The target is a DUF2505 domain-containing protein from Nocardioidaceae.

Target sequence: MSRRIKHELTYDAPLAAVAAMLGDPAFREEVCERQHVLRQTVSVTPAGAGKEVVVDQVQAATGIPSFAKKFVGDEINIVQKEIWTDAERGDIYVTIPGKPGDMKGTVRLEESGGRTTETVSLEIKVGIPLVGGKIEGLIGDLLLKALQRENEVGRDYLSR

Starting minibinder sequence: DEEEVVEEVFEILSDVADQLDDIEENGGDEDEIDEVVEELVELFENDDQGEAIENNEELKEMFASLIILIILIRAAR

This is the structural model for those sequences.
Amino acid sequence: MSRRIKHELTYDAPLAAVAAMLGDPAFREEVCERQHVLRQTVSVTPAGAGKEVVVDQVQAATGIPSFAKKFVGDEINIVQKEIWTDAERGDIYVTIPGKPGDMKGTVRLEESGGRTTETVSLEIKVGIPLVGGKIEGLIGDLLLKALQRENEVGRDYLSR
Amino acid sequence: DEEEVVEEVFEILSDVADQLDDIEENGGDEDEIDEVVEELVELFENDDQGEAIENNEELKEMFASLIILIILIRAAR
């Protein structure tokens, strides 16, 4: 069982500008700051015609009874890795170390009329009996909200 | 016996999962979520039931997953 999401981020900018933004560590750091992380590490490494992007973030696990911390911890580490084969196409892998489940999929950039659309497609798989499907659904909802915030940050970034 | 306690705990965790599903679908408030948290605390603090959770990997995973679900329900709001 798994959940699939697809979301389009749109920008009033040419593809080259959007691709440069996605490879700018400052942009990735701004996205994390919008999400109120405790700390982050962003790495962007050129790779042929493309790049490798790693966003390693830590968020507080809030609302957990103290006895439950030994099961789930009090911080959530989220690692997003993107492997772009060129400026337009990449694969995405998102993991939460020490927690069940994984997310993977694709990102594509397409330009039309001086505007660029970034399409993110992800499959969310949580192989937990009882609640895996509900967890997948909620992760999908949070991811869609995070992508909407990323689009806002990106539009602001490109307007500067 | 241990097998009976494991089955009891499994049924309780399944009932909690159903309660959380209802809360999420129907927009239940924080008081309802707090009641579920109290049920999980009481289950873990019961001598026989808490021991069953700590000593059975499937129950431990189910218990942790319900805590994760609570976190996600709150985060999605």
């Amino acid at each position: 069982m798994s959940r699939r999401i697809k979301h389009e981020l749109t920008y009033d900018a040419p593809l080259a500008a959007v691709a440069a933004m996605l490879g700018d560590p400052a942009f990735r750091e701004e996205v994390c700051e919008r999400q109120h992380v405790l700390r982050q590490t962003v790495s962007v490494t050129p790779a042929g015609a493309g790049k490798e992007v790693v966003v390693d973030q830590v968020q507080a696990a809030t609302g957990i009874p103290s006895f439950a911390k030994k099961f789930v911890g009090d911080e959530i580490n989220i690692v997003q890795k993107e492997i772009w084969t060129d400026a337009e196409r990449g694969d995405i892998y998102v993991t939460i170390p020490g927690k069940p489940g994984d997310m993977k999929g694709t990102v594509r950039l397409e330009e039309s009329g001086g505007r660029t659309t970034e399409t993110v497609s992800l499959e969310i798989k949580v192989g937990i009996p009882l609640v895996g499907g509900k967890i997948e659904g909620l992760i999908g909802d949070l991811l869609l909200k995070a992508l909407q915030r990323e689009n806002e940050v990106g539009r602001d970034y490109l307007s500067r | 016996d241990e097998e009976e306690v494991v089955e009891e705990v499994f049924e309780i965790l399944s009932d909690v999962a159903d309660q959380l599903d209802d809360i999420e679908e129907n927009g239940g408030d924080e008081d309802e979520i707090d009641e579920v948290v109290e049920e999980l605390v009481e289950l873990f603090e019961n001598d026989d039931q808490g021991e069953a959770i700590e000593n059975n990997e499937e129950l431990k995973e189910m218990f942790a997953s319900l805590i994760i679900l609570i976190i996600l329900i709150r985060a999605a709001r």

All structures and effects on binding described here are computer predictions, not measurements.

## Candidate 1: F44Y and L66F

The binder's Phe44 sits in helix 2 and Leu66 in helix 4. Neither has assignable contacts, because the starting design cannot be placed reliably on the target. With both replacements, the modelled interaction gets stronger, and this becomes the parent sequence. Tyr44 hydrogen-bonds to target Lys70 and rests against Phe71, while Phe66 meets target Leu130 and Val131. Anchoring two separate patches may settle the binder, though either replacement could dominate.

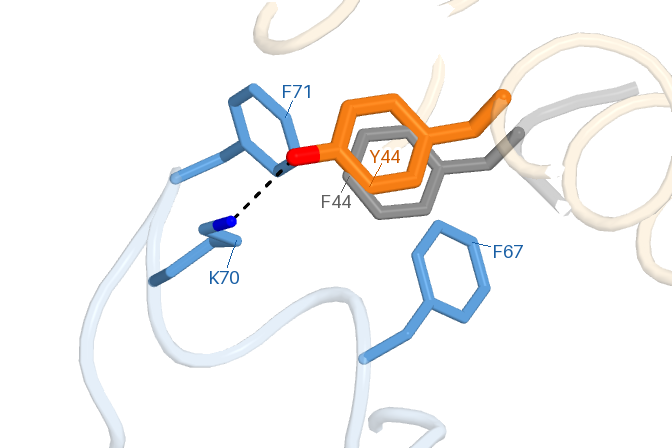
F44Y beside target Phe67, Lys70 and Phe71, with the old side chain gray, the new one orange and target residues blue. The close-ups each come from a single predicted structure, whose polar contacts are dashed; the description keeps to bonds found in a majority of the models.

## Candidate 2: E54L and R74L

Binder Glu54, in helix 3, forms a salt bridge with target Lys70, and Arg74, in helix 4, hydrogen-bonds to the backbone of target Gly63. The modelled interaction becomes far weaker, leaving no reliable placement. Leucine can make neither bond, so one or both probably help position the binder.

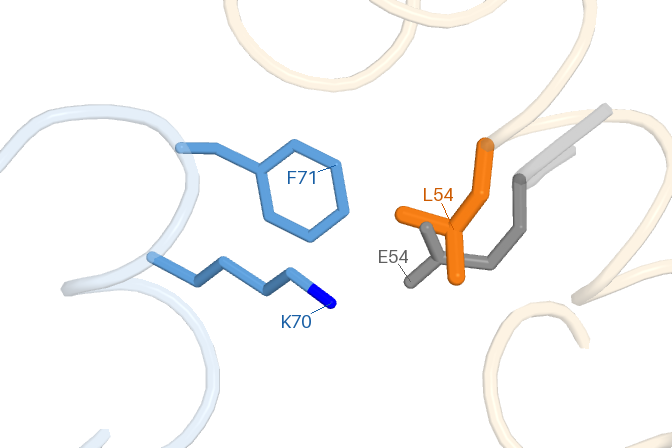
E54L with target Lys70 and Phe71.

## Candidate 3: E61Q and L69M

In binder helix 4, Glu61 touches target Ile128, and Leu69 lies against target Val131, Lys134 and Ile135. This pair weakens the modelled interaction. Gln61 keeps its neighbour, but Met69 lies against target Leu138 and Ile139 instead. Binder Glu24 gains contacts, while Phe66 loses target Val131. The flexible methionine may encourage a less favorable seating.

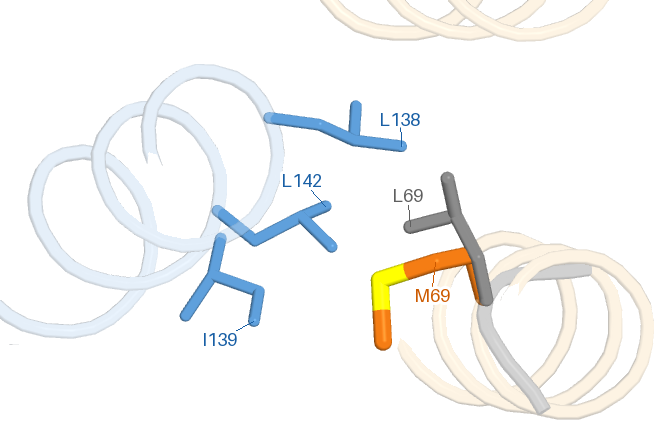
L69M near target Leu138, Ile139 and Leu142, with the old binder laid onto the new pose.

## Candidate 4: D21L and L43A

The binder's Asp21, in helix 1, forms a salt bridge with target Lys134; Leu43, in helix 2, has no consistent target contact. The modelled interaction strengthens, and both replacements are kept. Leu21 fits against target Lys134, Gly137 and Leu138, and binder Glu24 gains a backbone hydrogen bond with target Lys145. Since Ala43 stays off the interface, the likelier explanation is that leucine covers the helix surface left open by the glycine.

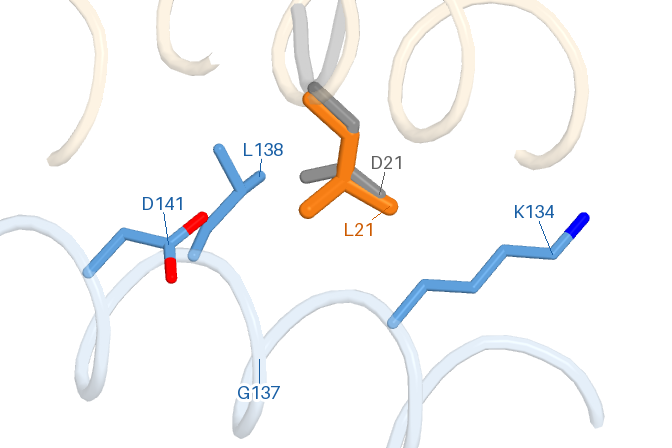
D21L near target Lys134, Gly137, Leu138 and Asp141, with the old binder superposed on the new pose.

## Candidate 5: I71F and L72R

On binder helix 4, Ile71 nestles among target Ala61, Ile64 and Ile76, while Leu72 grazes target Gln59, Ile78 and Leu142. The result is a much weaker modelled interaction, with no dependable binding arrangement. Phenylalanine may overfill its niche, and arginine brings a charge into mostly nonpolar surroundings.

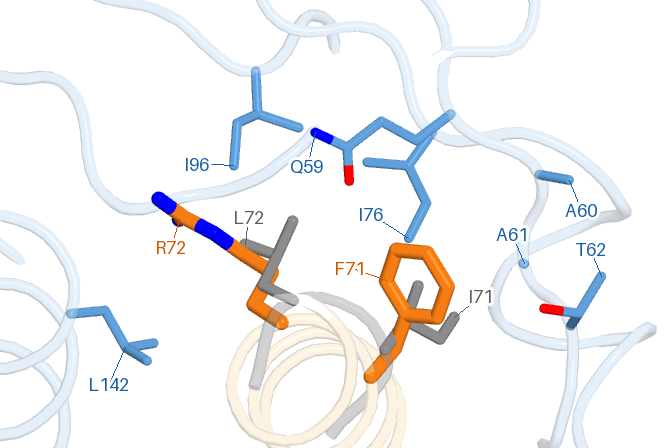
I71F and L72R among target Gln59, Ala61, Ile76, Ile96 and Leu142.

## Candidate 6: E24A and L40P

Binder Glu24, in helix 1, touches target Leu138 and holds Lys145 through a salt bridge and a backbone hydrogen bond. Binder Leu40 only brushes target Phe67. The modelled interaction weakens sharply, and the binder's position becomes uncertain. Losing the charge pair could be responsible, as could proline disrupting helix 2.

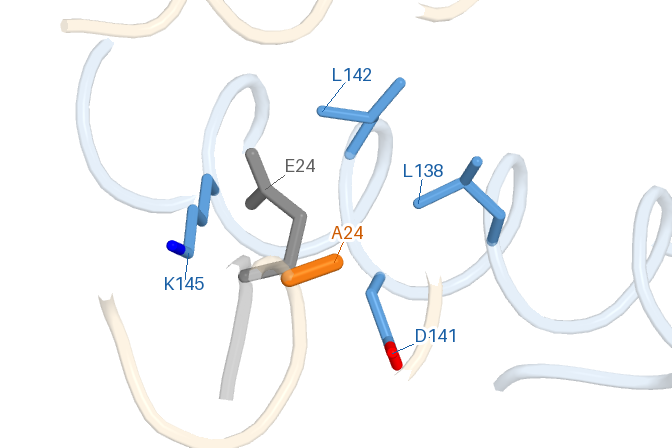
E24A facing target Leu138, Asp141, Leu142 and Lys145.

## Candidate 7: L20V and A64L

Leu20 in binder helix 1 contacts target Leu138, and Ala64 in helix 4 lightly touches target Phe71 and Val72. Here the modelled interaction is far weaker. Val20 retains its contact and Leu64 reaches as far as target Lys99, but packing is lost between binder Asp18 and target Lys134, and between binder Ile53 and target Phe71. Extra bulk at position 64 may wedge the surfaces apart.

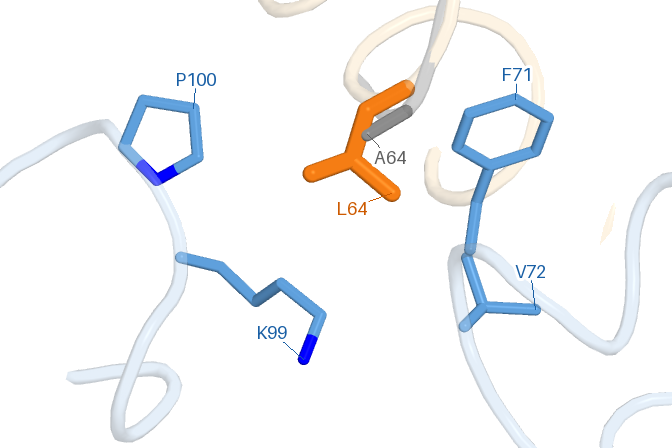
A64L beside target Phe71, Val72, Lys99 and Pro100.

## Candidate 8: I67L

Ile67, in binder helix 4, sits against target Ile64, Ala68 and Val72. This single replacement makes the modelled interaction stronger and joins the parent sequence. Leu67 keeps those neighbours and adds target Phe71. The two side chains are the same size, so the gain probably reflects shape, or leucine's greater preference for helices.

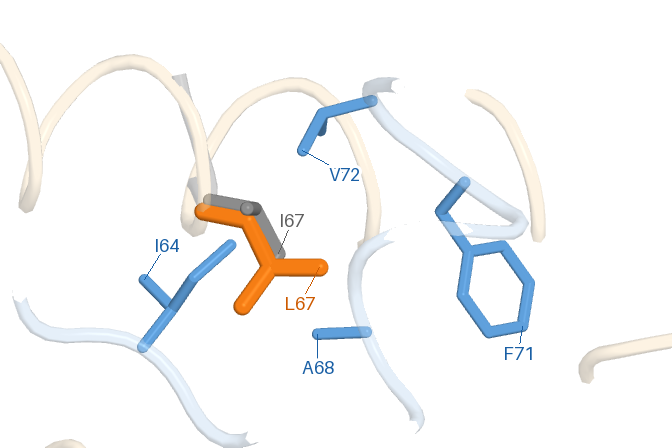
I67L among target Ile64, Ala68, Phe71 and Val72.

## Candidate 9: E58K and I71V

Glu58, early in binder helix 4, touches target Pro129, and Ile71 contacts target Ala61, Ile64 and Ile76. The modelled interaction is essentially unchanged, so the parent sequence stays. Lys58 has no lasting contact, Val71 keeps the same partners, and binder Glu61 picks up target Ile128. Both replacements seem tolerated, although opposing effects could cancel.

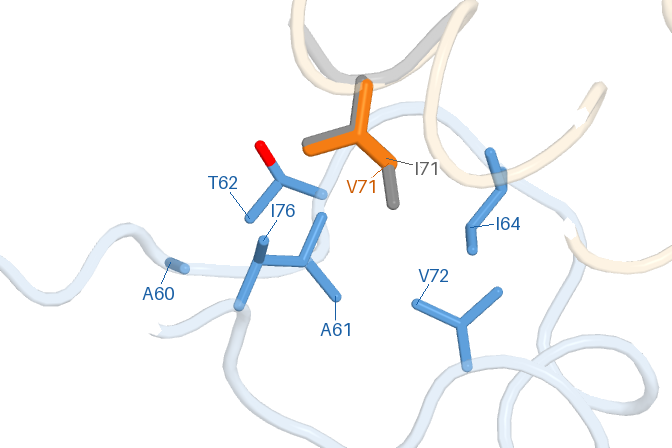
I71V with target Ala61, Ile64, Val72 and Ile76.

## Candidate 10: D18Y and E54V

Binder Asp18, in helix 1, forms a salt bridge with target Lys134, as binder Glu54 does with target Lys70. Replacing both leaves the modelled interaction much weaker. Tyr18 still leans on target Lys134 and Val54 finds target Phe71, but both bridges vanish, along with binder Ser14's hydrogen bond to Lys134. Added nonpolar contact apparently cannot make up for these polar partners.

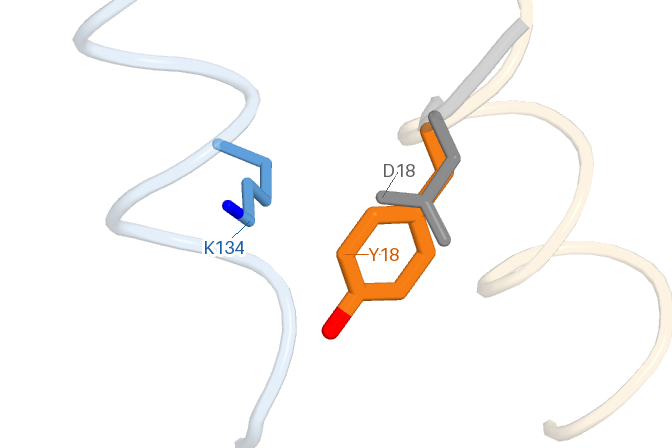
D18Y next to target Lys134.

## Candidate 11: S14N and I71V

Ser14, in binder helix 1, hydrogen-bonds to target Lys134, and Ile71 occupies its niche by target Ala61, Ile64 and Ile76. The modelled interaction gets stronger, and both replacements carry forward. Asn14 preserves the hydrogen bond and also touches target Val131, while Val71 keeps isoleucine's contacts. I71V brought no net gain alongside E58K, which suggests, without proving, that asparagine's longer reach is what helps.

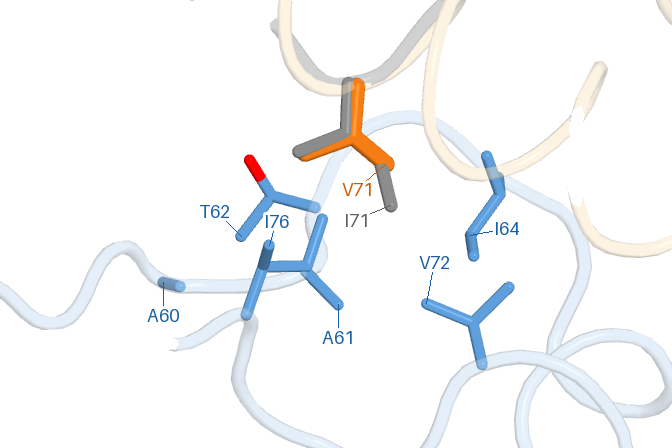
I71V surrounded by target Ala61, Thr62, Ile64 and Ile76.

## Candidate 12: L69A and R77Q

Binder Leu69 now rests on target Ile135 and Leu138, and the terminal Arg77 just reaches target Arg149. A large weakening of the modelled interaction follows. Ala69 retains only target Leu138 and Gln77 has no regular partner, although binder Glu24 gains contacts. Alanine probably leaves a gap in the hydrophobic interface.

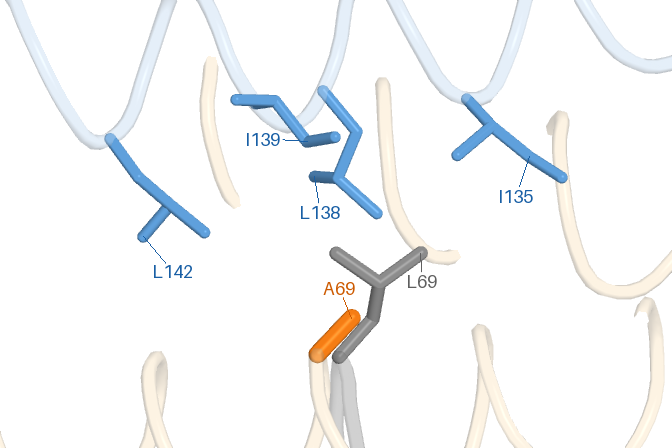
L69A opposite target Ile135, Leu138, Ile139 and Leu142.

## Candidate 13: I68L and L72I

In binder helix 4, Ile68 contacts target Val72, Ile76 and Lys99, and Leu72 contacts target Leu142. Swapping these isomers makes the modelled interaction far weaker. Leu68 holds only target Ile76, Ile72 merely skims target Ile96 and Leu142, and binder Leu69 loses target Ile135. Contacts appear elsewhere, but where the side chains branch seems to matter more.

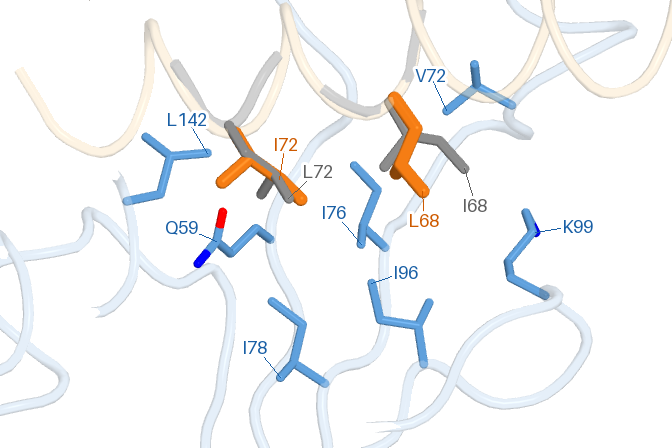
I68L and L72I near target Val72, Ile76, Ile96, Lys99 and Leu142.

## Candidate 14: L20F, E61Y and M62Y

Binder Leu20 touches target Leu138. In helix 4, Glu61 meets target Pro100 and Ile128, and Met62 meets target Ile128 and Val131. With three aromatics, the modelled interaction weakens greatly. Phe20 keeps its partner, Tyr61 loses target Ile128, and Tyr62 adds target Ile135. These contacts do not explain so large a drop, though crowding is possible.

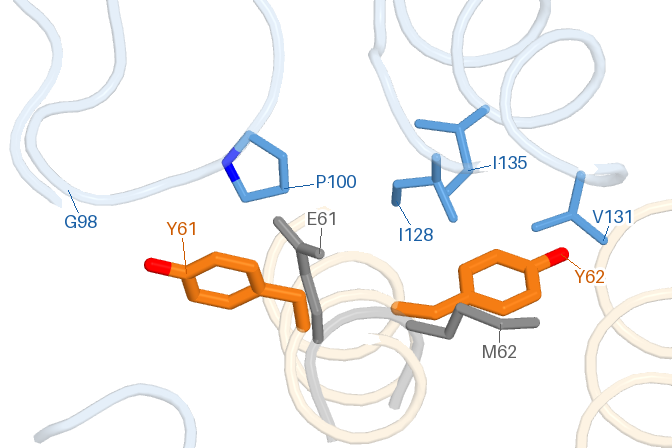
M62Y and E61Y with target Pro100, Ile128, Val131 and Ile135.

## Candidate 15: F10E, E39M and I68T

Phe10 in binder helix 1 touches target Leu130, Glu39 in helix 2 has no persistent contact, and Ile68 meets target Val72, Ile76 and Lys99. The modelled interaction comes out stronger, and all three enter the parent sequence. Glu10 still touches target Leu130, Met39 remains unengaged, and Thr68 gives up only target Val72. Binder Phe66 gains target Val131 as Asn14 loses it, and binder Leu72 gains target Ile76. The smaller threonine may let helix 4 settle, but the credit cannot be assigned to any one replacement.

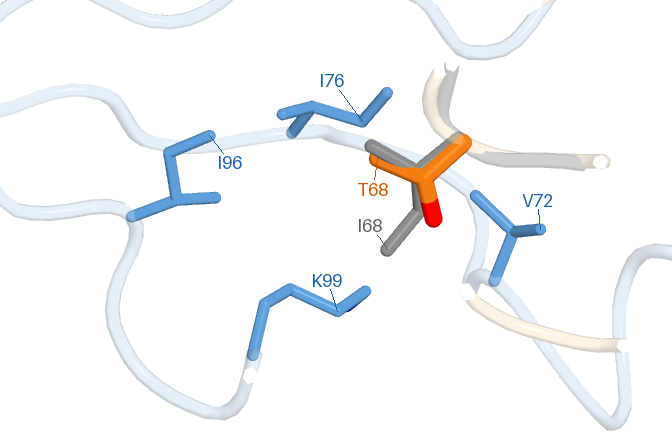
I68T beside target Val72, Ile76, Ile96 and Lys99.

## Candidate 16: E25R, E58T and V71P

Binder Glu25, in helix 1, has no stable target partner; Glu58 touches target Pro129, and Val71 touches target Ala61, Ile64 and Ile76. The modelled interaction stays about level, and the parent sequence is retained. Thr58 and Pro71 preserve those contacts. Arg25 forms a salt bridge with target Asp141 but also approaches target Arg3, so attraction and repulsion may offset each other, as may packing gains and losses along helix 4.

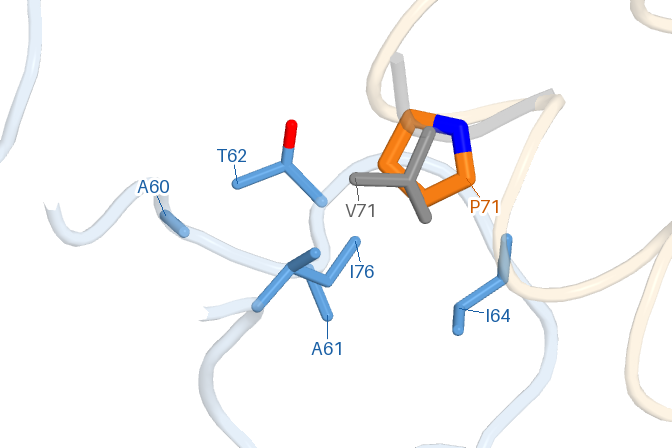
V71P near target Ala61, Thr62, Ile64 and Ile76.

## Candidate 17: N14T, V71L and L72F

Binder Asn14 hydrogen-bonds to target Lys134, Val71 lies by target Ala61, Ile64 and Ile76, and Leu72 spans target Ile76 and Leu142. The modelled interaction turns far weaker. Thr14 touches the lysine without the hydrogen bond, Leu71 adds target Thr62, and Phe72 trades target Leu142 for Ile78 and Ile96. Binder Leu67 and Thr68 lose target Val72 and Lys99, respectively. The extra bulk may displace helix 4, and the missing bond may add to the cost.

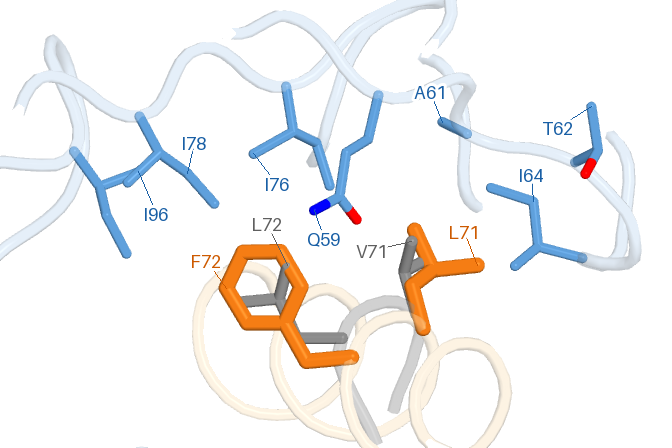
V71L and L72F among target Ala61, Thr62, Ile64, Ile76, Ile78 and Ile96.

## What the predictions favor

The best design is candidate 15, whose modelled interaction is far stronger than the starting design's and whose interface is confidently predicted. It carries F10E, S14N, D21L, E39M, L43A, F44Y, L66F, I67L, I68T and I71V.

Final sequence: DEEEVVEEVEEILNDVADQLLDIEENGGDEDEIDEVVEMLVEAYENDDQGEAIENNEELKEMFASFLTLIVLIRAAR

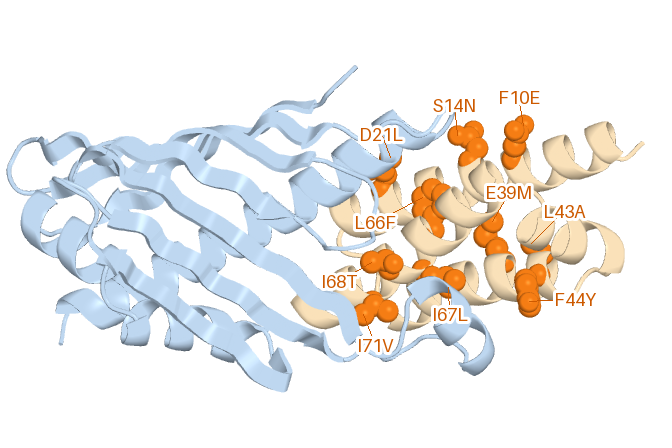
The final complex, with the target pale blue, the binder pale orange and side chains that differ from the start as orange spheres.

The predictions favor a closely fitted, mostly nonpolar face on binder helix 4. Its Phe66, Leu69 and Leu72, together with Leu20 and Leu21 from helix 1, cover the target helix from Val131 to Leu142. Binder Leu67 and Tyr44 engage the patch around target Phe71. Modest side chains suit the tight spots: alanine at binder position 64, threonine at 68 and valine at 71.

Around this core, the favored binder gives the target's lysines polar partners: Tyr44 and Glu54 for Lys70, Asn14 and Asp18 for Lys134, and Glu24 for Lys145. It also keeps Arg74 for the backbone of target Gly63.

Most replacements come in groups, so individual warnings are tentative. Still, the predictions argue against making those polar anchors hydrophobic, shrinking binder Leu69, enlarging Ala64, putting proline at position 40, or introducing aromatic bulk or charge at 71 and 72. On this target, they reward side chains that fit over those that simply touch more residues.